# Designing a minibinder against a Thermus Dabb family protein

The target is a Dabb family protein from Thermus.

Target sequence: MVEHLILFNAEASPEEVRGMVRKAQEVLLKIPGVCGLRYGEALSKGARYRYWLSILFEGPEVVPFYRDHPLHVEFADTVFRPMAQDRITTDYLVLTEVLCGK

Starting binder sequence: GFDAKDVIKRLKKQVKKYEELAKTADPEQKKVYNELISAIKRRIRFIKKAKSEEEAKETLKDLEISYNLYKKLYPSVKSEEMDELFKEAFQ

In silico complex, binder last:
Amino acid sequence: MVEHLILFNAEASPEEVRGMVRKAQEVLLKIPGVCGLRYGEALSKGARYRYWLSILFEGPEVVPFYRDHPLHVEFADTVFRPMAQDRITTDYLVLTEVLCGK
Amino acid sequence: GFDAKDVIKRLKKQVKKYEELAKTADPEQKKVYNELISAIKRRIRFIKKAKSEEEAKETLKDLEISYNLYKKLYPSVKSEEMDELFKEAFQ
Repeated sequence: MVEHLILFNAEASPEEVRGMVRKAQEVLLKIPGVCGLRYGEALSKGARYRYWLSILFEGPEVVPFYRDHPLHVEFADTVFRPMAQDRITTDYLVLTEVLCGK
Repeated sequence: GFDAKDVIKRLKKQVKKYEELAKTADPEQKKVYNELISAIKRRIRFIKKAKSEEEAKETLKDLEISYNLYKKLYPSVKSEEMDELFKEAFQ
């Protein structure tokens, strides 16, 4: 599993960011090999990045396929990047995952 | 070695072949051909803008990975010309 992790600030209200995330959920999960989405907001006002968005891929071969996919390109160019110019994006191979209640 | 102009020429030729296939494909297959065409065109732009042979090869390798996934999901996209292009570029 690969985590496509984006840490970002936005030129929009938190409510507008949450609206963007709902659209991401509707659009990006249709891409073959995309298997999850996570979103969070910083608890601290002093955090370098206010938001994080994670798109989970079934494997590393999905990374270039996703990046070039028209659904991703259109969403990224017209919806996400305009409001999230201050961002860092990294793809991580997920080697360990332990969830709450374990 | 790696010849960026030859790679671009061969990719453009393959785009035309997929465009022709898309004209007579059913709606679902047409969508797949158009997705792959878009990916190839995007990678051609990246090859043209590459600042080194290494950068151009890296973006071509990404296209190979994506094409192999397309073949796995949609076997009808298999192209001998694409298979040969990647084989020659990375040997």

All structures and binding effects described here are predicted by computation, not measured in a laboratory.

## The surface around target Phe65 and Asp68

Q: How do the substitutions R43K and L69G affect the starting design?

A: The candidate ranks far lower. In the starting binder, Arg43 on helix 2 forms a salt bridge with target Asp68, despite the like charge of target Arg67 nearby. Binder Leu69 on helix 3 rests against target Val62 and Phe65. Lysine keeps the charge but offers different hydrogen-bond geometry, and glycine removes a hydrophobic side chain. The candidate cannot be placed reliably on the target, and either change could be responsible. The start remains the working design.

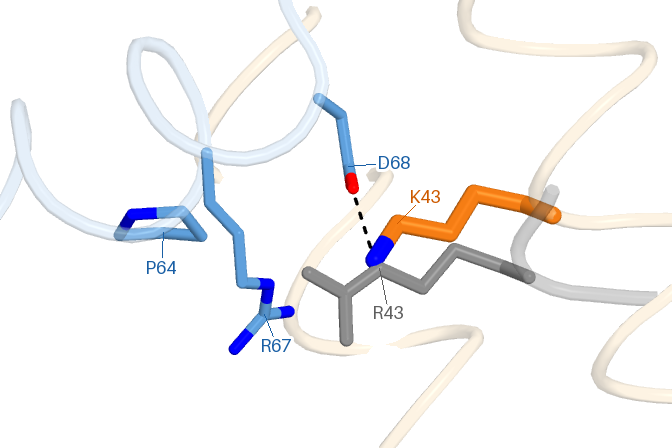
R43K near target Pro64, Arg67 and Asp68, with the old side chain in gray, the new one in orange and target residues in blue. In every panel, a dashed line is a polar contact in that particular model; the description keeps to bonds found in a majority of the models.

Q: What happens with Q29D and L69F?

A: This pair ranks higher, and both substitutions enter the working design. Binder position 29, on helix 2, makes no lasting target contact before or after. Binder Phe69 keeps leucine's contacts with target Val62 and Phe65 and also reaches Pro32 and Glu61. A broad ring covering more of this largely nonpolar patch is the likely explanation, though L69F is not tested alone.

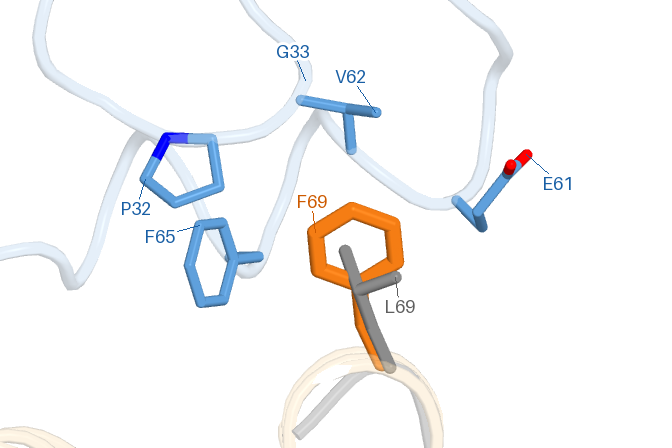
L69F beside target Pro32, Gly33, Glu61, Val62 and Phe65.

Q: How do S38Q and A39Y, neighbours on helix 2, fare?

A: The ranking is about the same, so neither is kept. Binder Gln38 lies against target Pro70, which serine only grazed. Binder Ala39 touched target Asp68; Tyr39 also meets target Phe65, His69 and Pro70, hydrogen bonding to the backbones of the first two. Binder Ser66 gains a hydrogen bond to the target's Phe65 backbone. However, binder Glu35 loses its packing with target His69, as does binder Leu73 with target Phe65, so gains and losses may cancel.

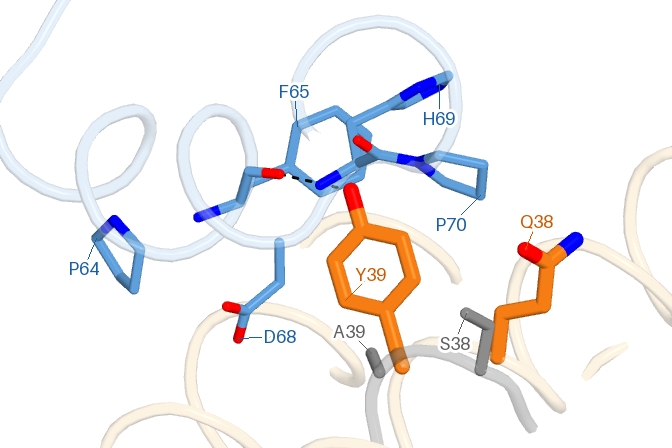
A39Y and S38Q with target Pro64, Phe65, Asp68, His69 and Pro70.

Q: What follows from E35Q on helix 2 and S66T on helix 3?

A: The candidate ranks far lower and is dropped. Binder Glu35 touched target His69 and Pro70, whereas neutral Gln35 retains only Pro70. Binder Thr66 keeps serine's contact with target Phe65 and adds a hydrogen bond to its backbone. Losing an acid beside histidine may matter, as may threonine's branching within a helix, but the small contact changes do not fully explain so large a fall.

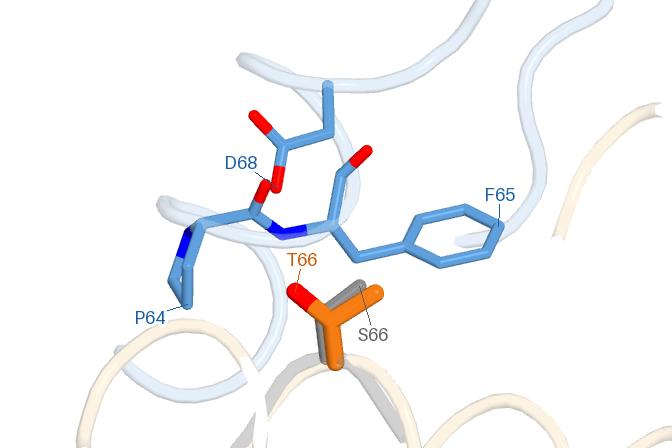
S66T near target Pro64, Phe65 and Asp68.

## Target Asp68 and the nonpolar patch facing helix 3

Q: Where does a candidate with R43A and D62I rank?

A: Far lower, leaving the working design as it is. Alanine cannot form binder Arg43's salt bridge with target Asp68, and isoleucine replaces binder Asp62, a helix 3 residue that sat against target Pro64. No dependable binding arrangement emerges, so the new contacts are unknown. The missing charge pair is a plausible cause, but its effect cannot be separated from that of D62I.

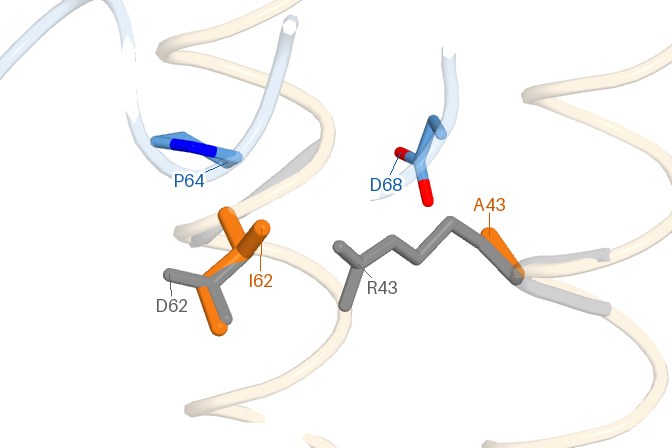
D62I and R43A overlaid on the earlier design's pose, with target Pro64 and Asp68.

Q: What is the effect of R43F with F69Y?

A: The pair ranks far lower and is discarded. Phenylalanine at binder position 43 has no charge to offer target Asp68. Binder Tyr69 adds a hydroxyl to the ring that met target Pro32, Glu61, Val62 and Phe65, and burying such a group without a partner can be costly. Both explanations are tentative, because the candidate's placement is uncertain.

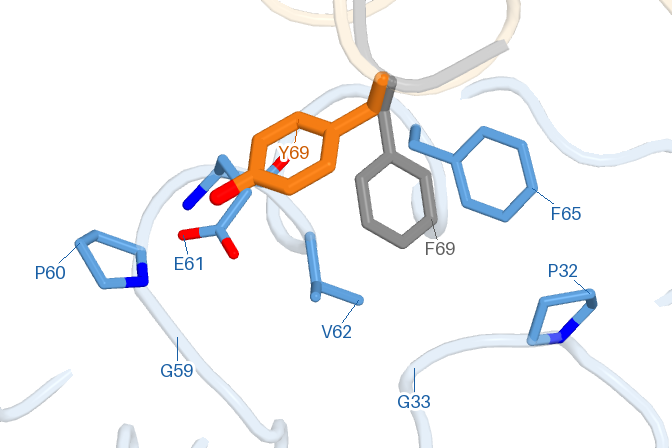
F69Y overlaid on the earlier design's pose, with target Pro32, Gly33, Gly59, Pro60, Glu61, Val62 and Phe65.

Q: How about R43Y together with L73V?

A: This candidate also ranks far lower and is not kept. Binder Tyr43 hydrogen bonds to target Arg67 and Asp68 and leans on the latter, but the salt bridge is gone. On helix 3, binder Leu73 spanned target Pro32 and Phe65, while the shorter valine reaches only Pro32. Binder Arg42, Phe69 and Tyr74 gain contacts with target Val73, Gly33 and Pro32 respectively, and binder Ala39 loses target Asp68. The additions apparently fail to replace the lost charge pairing and hydrophobic coverage.

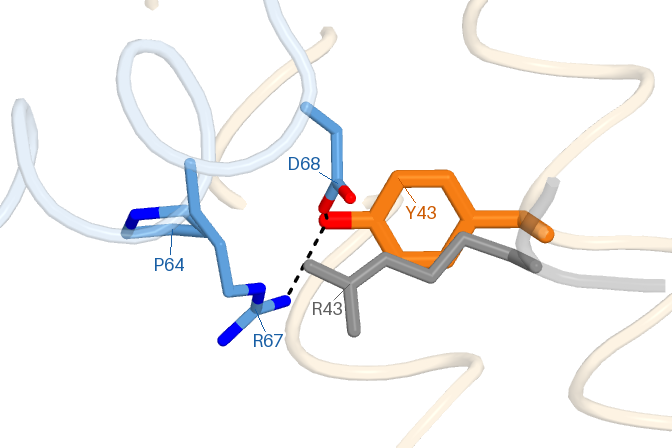
R43Y beside target Pro64, Arg67 and Asp68.

## The contact helices and their surroundings

Q: What do L36I and S66G do to the ranking?

A: The candidate ranks higher and becomes the working design. Binder position 36, on helix 2, has no persistent target contact as either residue. Binder Ser66 sat against target Phe65, whereas Gly66 only brushes target Pro64 and Phe65. Elsewhere, binder Arg42 gains contact with target Val73. Removing a side chain might let the helices settle differently, but the contacts do not clearly explain the gain or show which substitution produces it.

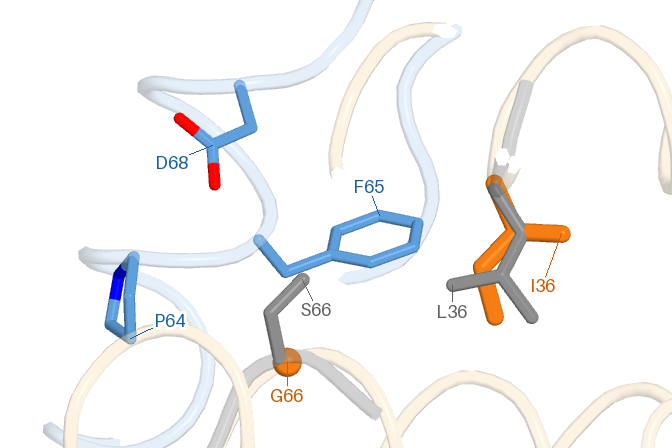
S66G and L36I with target Pro64, Phe65 and Asp68.

Q: How does the design respond to K78A and D83E?

A: Its rank hardly moves, and neither is adopted. Binder position 78 lies in a loop and position 83 in helix 4. Neither engages the target consistently before or after, which probably explains why removing one charge and lengthening an acidic side chain matter little.

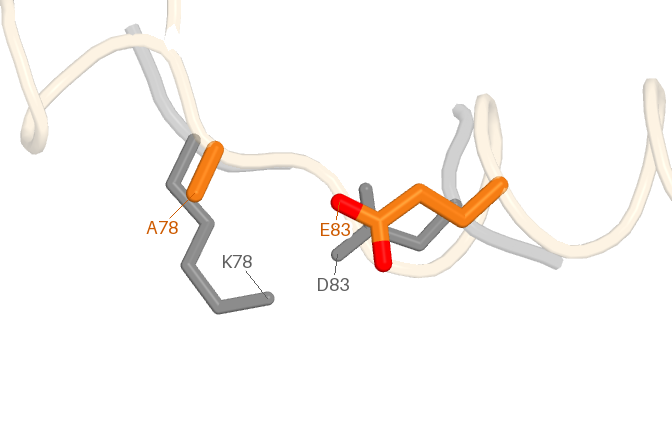
K78A and D83E, with no target residue close enough to draw.

Q: What comes of S79N and E84K?

A: The candidate ranks about level with the working design, which stays in place. Binder position 79 in the loop remains polar, while position 84 in helix 4 reverses its charge. Both lack stable target contacts in either form, so the interface seems indifferent to this pair.

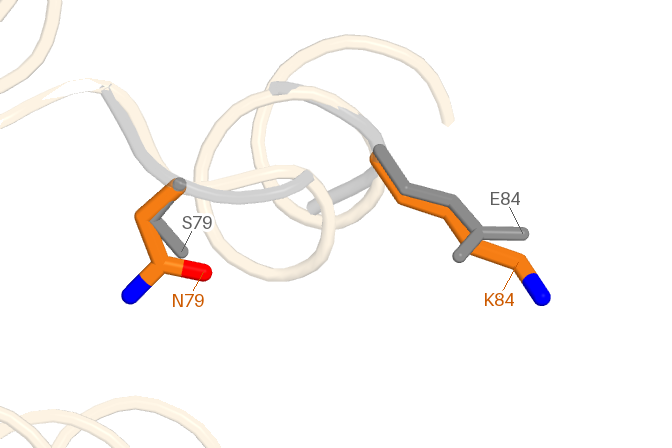
S79N and E84K, with no target residue within drawing range.

Q: What if S79N is paired with L73V?

A: The result ranks lower and is set aside. Binder Val73 again keeps target Pro32 but loses target Phe65, while binder Tyr74 gains contact with that proline. Binder Asn79 still makes no regular contact. Since S79N was tolerated in the previous candidate, valine's shorter reach is the likelier cause.

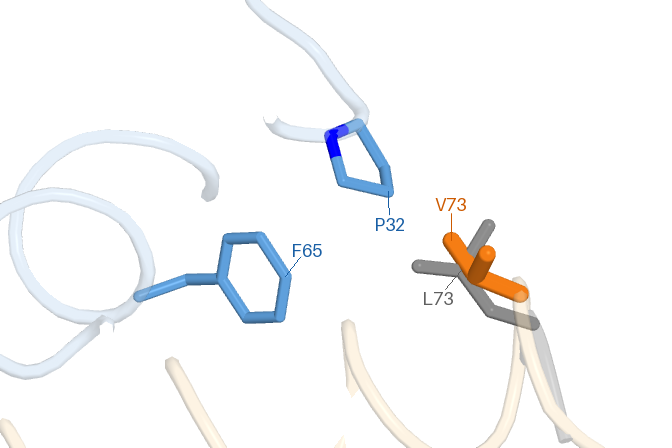
L73V beside target Pro32 and Phe65.

Q: How do S38A and K61E compare with the working design?

A: They leave the ranking essentially unchanged and are not carried forward. Binder Ala38 skims target Pro70 just as serine did. Binder position 61, on helix 3, holds no sustained target contact with either charge. Neither original side chain appears to contribute much to predicted binding.

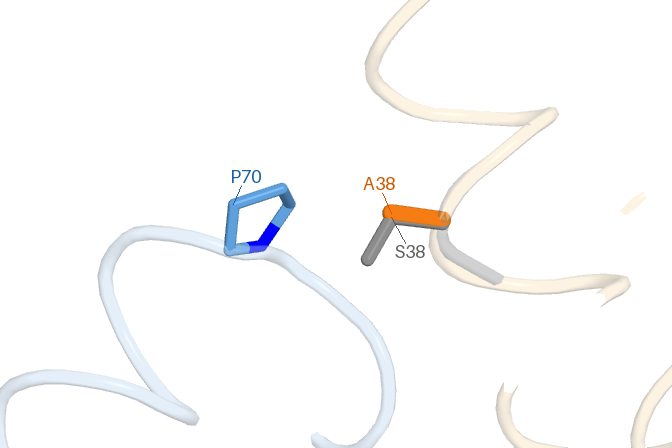
S38A near target Pro70.

## The target stretch from Phe65 to Val73

Q: What results from E35V and R42Y, both on helix 2?

A: The candidate ranks far lower and is rejected. Binder Val35 touches target Phe65, His69 and Pro70 but lacks glutamate's hydrogen bond to His69. Binder Tyr42 touches target Arg67, Asp68 and Val73 but lacks arginine's salt bridge to Asp68. Binder Ser38 settles against target Pro70, while binder Leu73 loses target Phe65. Extra packing seems a poor exchange for matched polar interactions here.

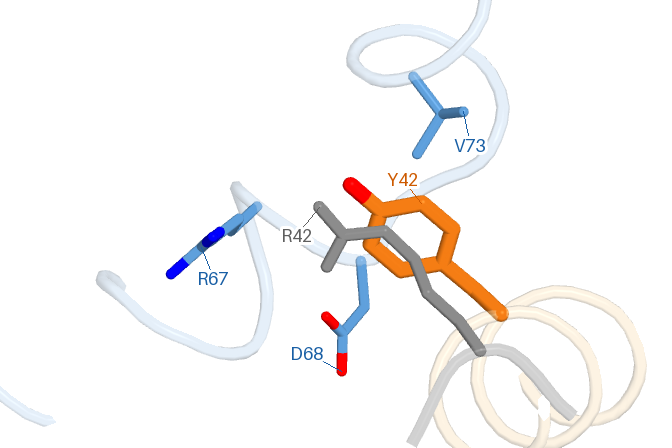
R42Y with target Arg67, Asp68 and Val73.

Q: Where do A39Y and R43I leave the design?

A: It ranks far lower with them, so both are dropped. Binder Ala39 and Arg43 both touched target Asp68, with arginine supplying a salt bridge. The candidate has no trustworthy modelled placement. Because A39Y was tolerated alongside S38Q, suspicion falls on the uncharged isoleucine, although the working design has changed since then.

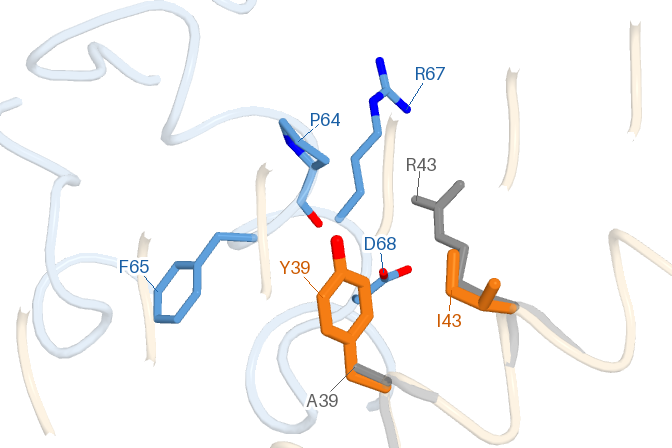
A39Y and R43I overlaid on the earlier design's pose, with target Pro64, Phe65, Arg67 and Asp68.

Q: And A39Y combined with Y70F?

A: This ranks far lower too, and the working design stands. On helix 3, binder Phe70 preserves tyrosine's contact with target Phe65. Binder Tyr39 keeps target Asp68 and adds Phe65, and binder Arg42 gains packing against that aspartate. However, binder Glu35 loses its hydrogen bond to target His69 and its packing against target His69 and Pro70. The bulky Tyr39 may displace that part of helix 2, though the lost hydroxyl at binder position 70 could also matter.

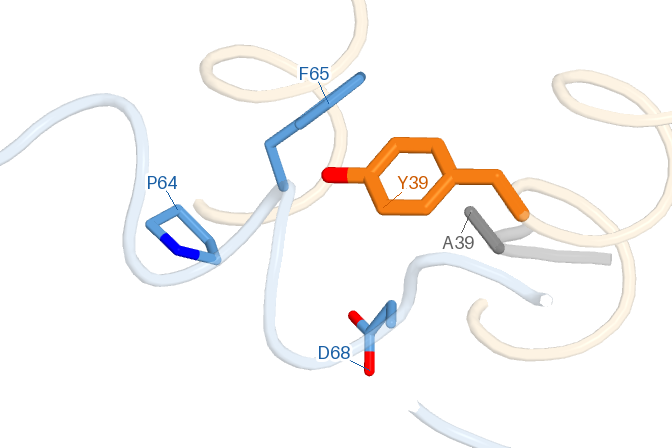
A39Y near target Pro64, Phe65 and Asp68.

## The target loop at Pro32

Q: What is the outcome of L73K and Y74R?

A: The candidate ranks far lower and is not retained. Binder Leu73 lay against target Pro32 and Phe65, while binder Tyr74, in the adjoining loop, made only glancing contact with Pro32. The new complex is too uncertain to assign contacts. Positively charged side chains probably suit this nonpolar surface poorly, since they would shed water without gaining an opposite charge.

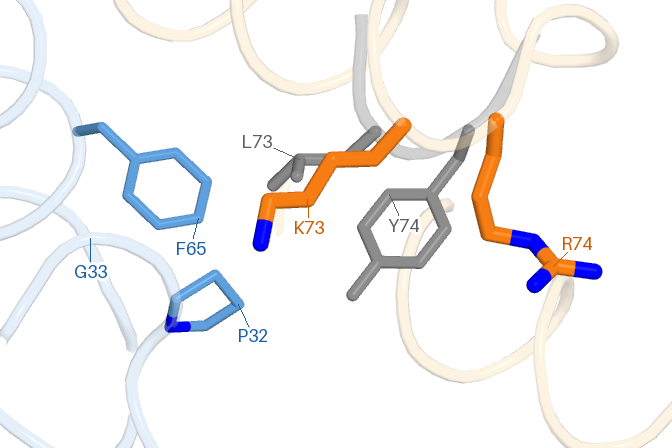
L73K and Y74R overlaid on the earlier design's pose, with target Pro32, Gly33 and Phe65.

## The whole interface

The best design overall carries Q29D, L36I, S66G and L69F. It ranks far higher than the start, and its interface is predicted with confidence.

Final binder sequence: GFDAKDVIKRLKKQVKKYEELAKTADPEDKKVYNEIISAIKRRIRFIKKAKSEEEAKETLKDLEIGYNFYKKLYPSVKSEEMDELFKEAFQ

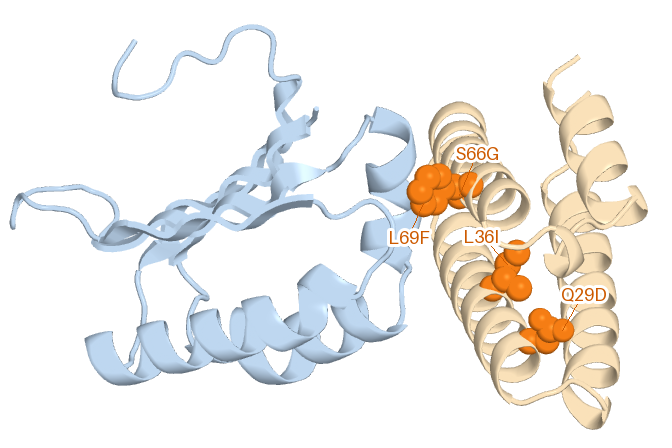
The final complex, with the target in pale blue, the binder in pale orange and side chains that differ from the start as orange spheres.

On binder helix 2, the predictions favor matched polar groups: Glu35 hydrogen bonding to target His69, and Arg42 and Arg43 pairing with target Asp68. A small Ala39 suffices between them. Every candidate replacing binder Arg43 ranks far lower, though each carries a second substitution.

On binder helix 3, they favor hydrophobic side chains with enough reach. Phe69 and Leu73 span target Pro32 and Phe65, supported by binder Tyr70 against target Phe65 and binder Asp62 and Ile65 against target Pro64. Glycine at binder position 66 is favored in company with Ile36.

The predictions argue against trading helix 2's charged contacts for neutral bulk, shortening binder positions 69 or 73, or bringing charges to the target's Pro32 and Phe65 patch.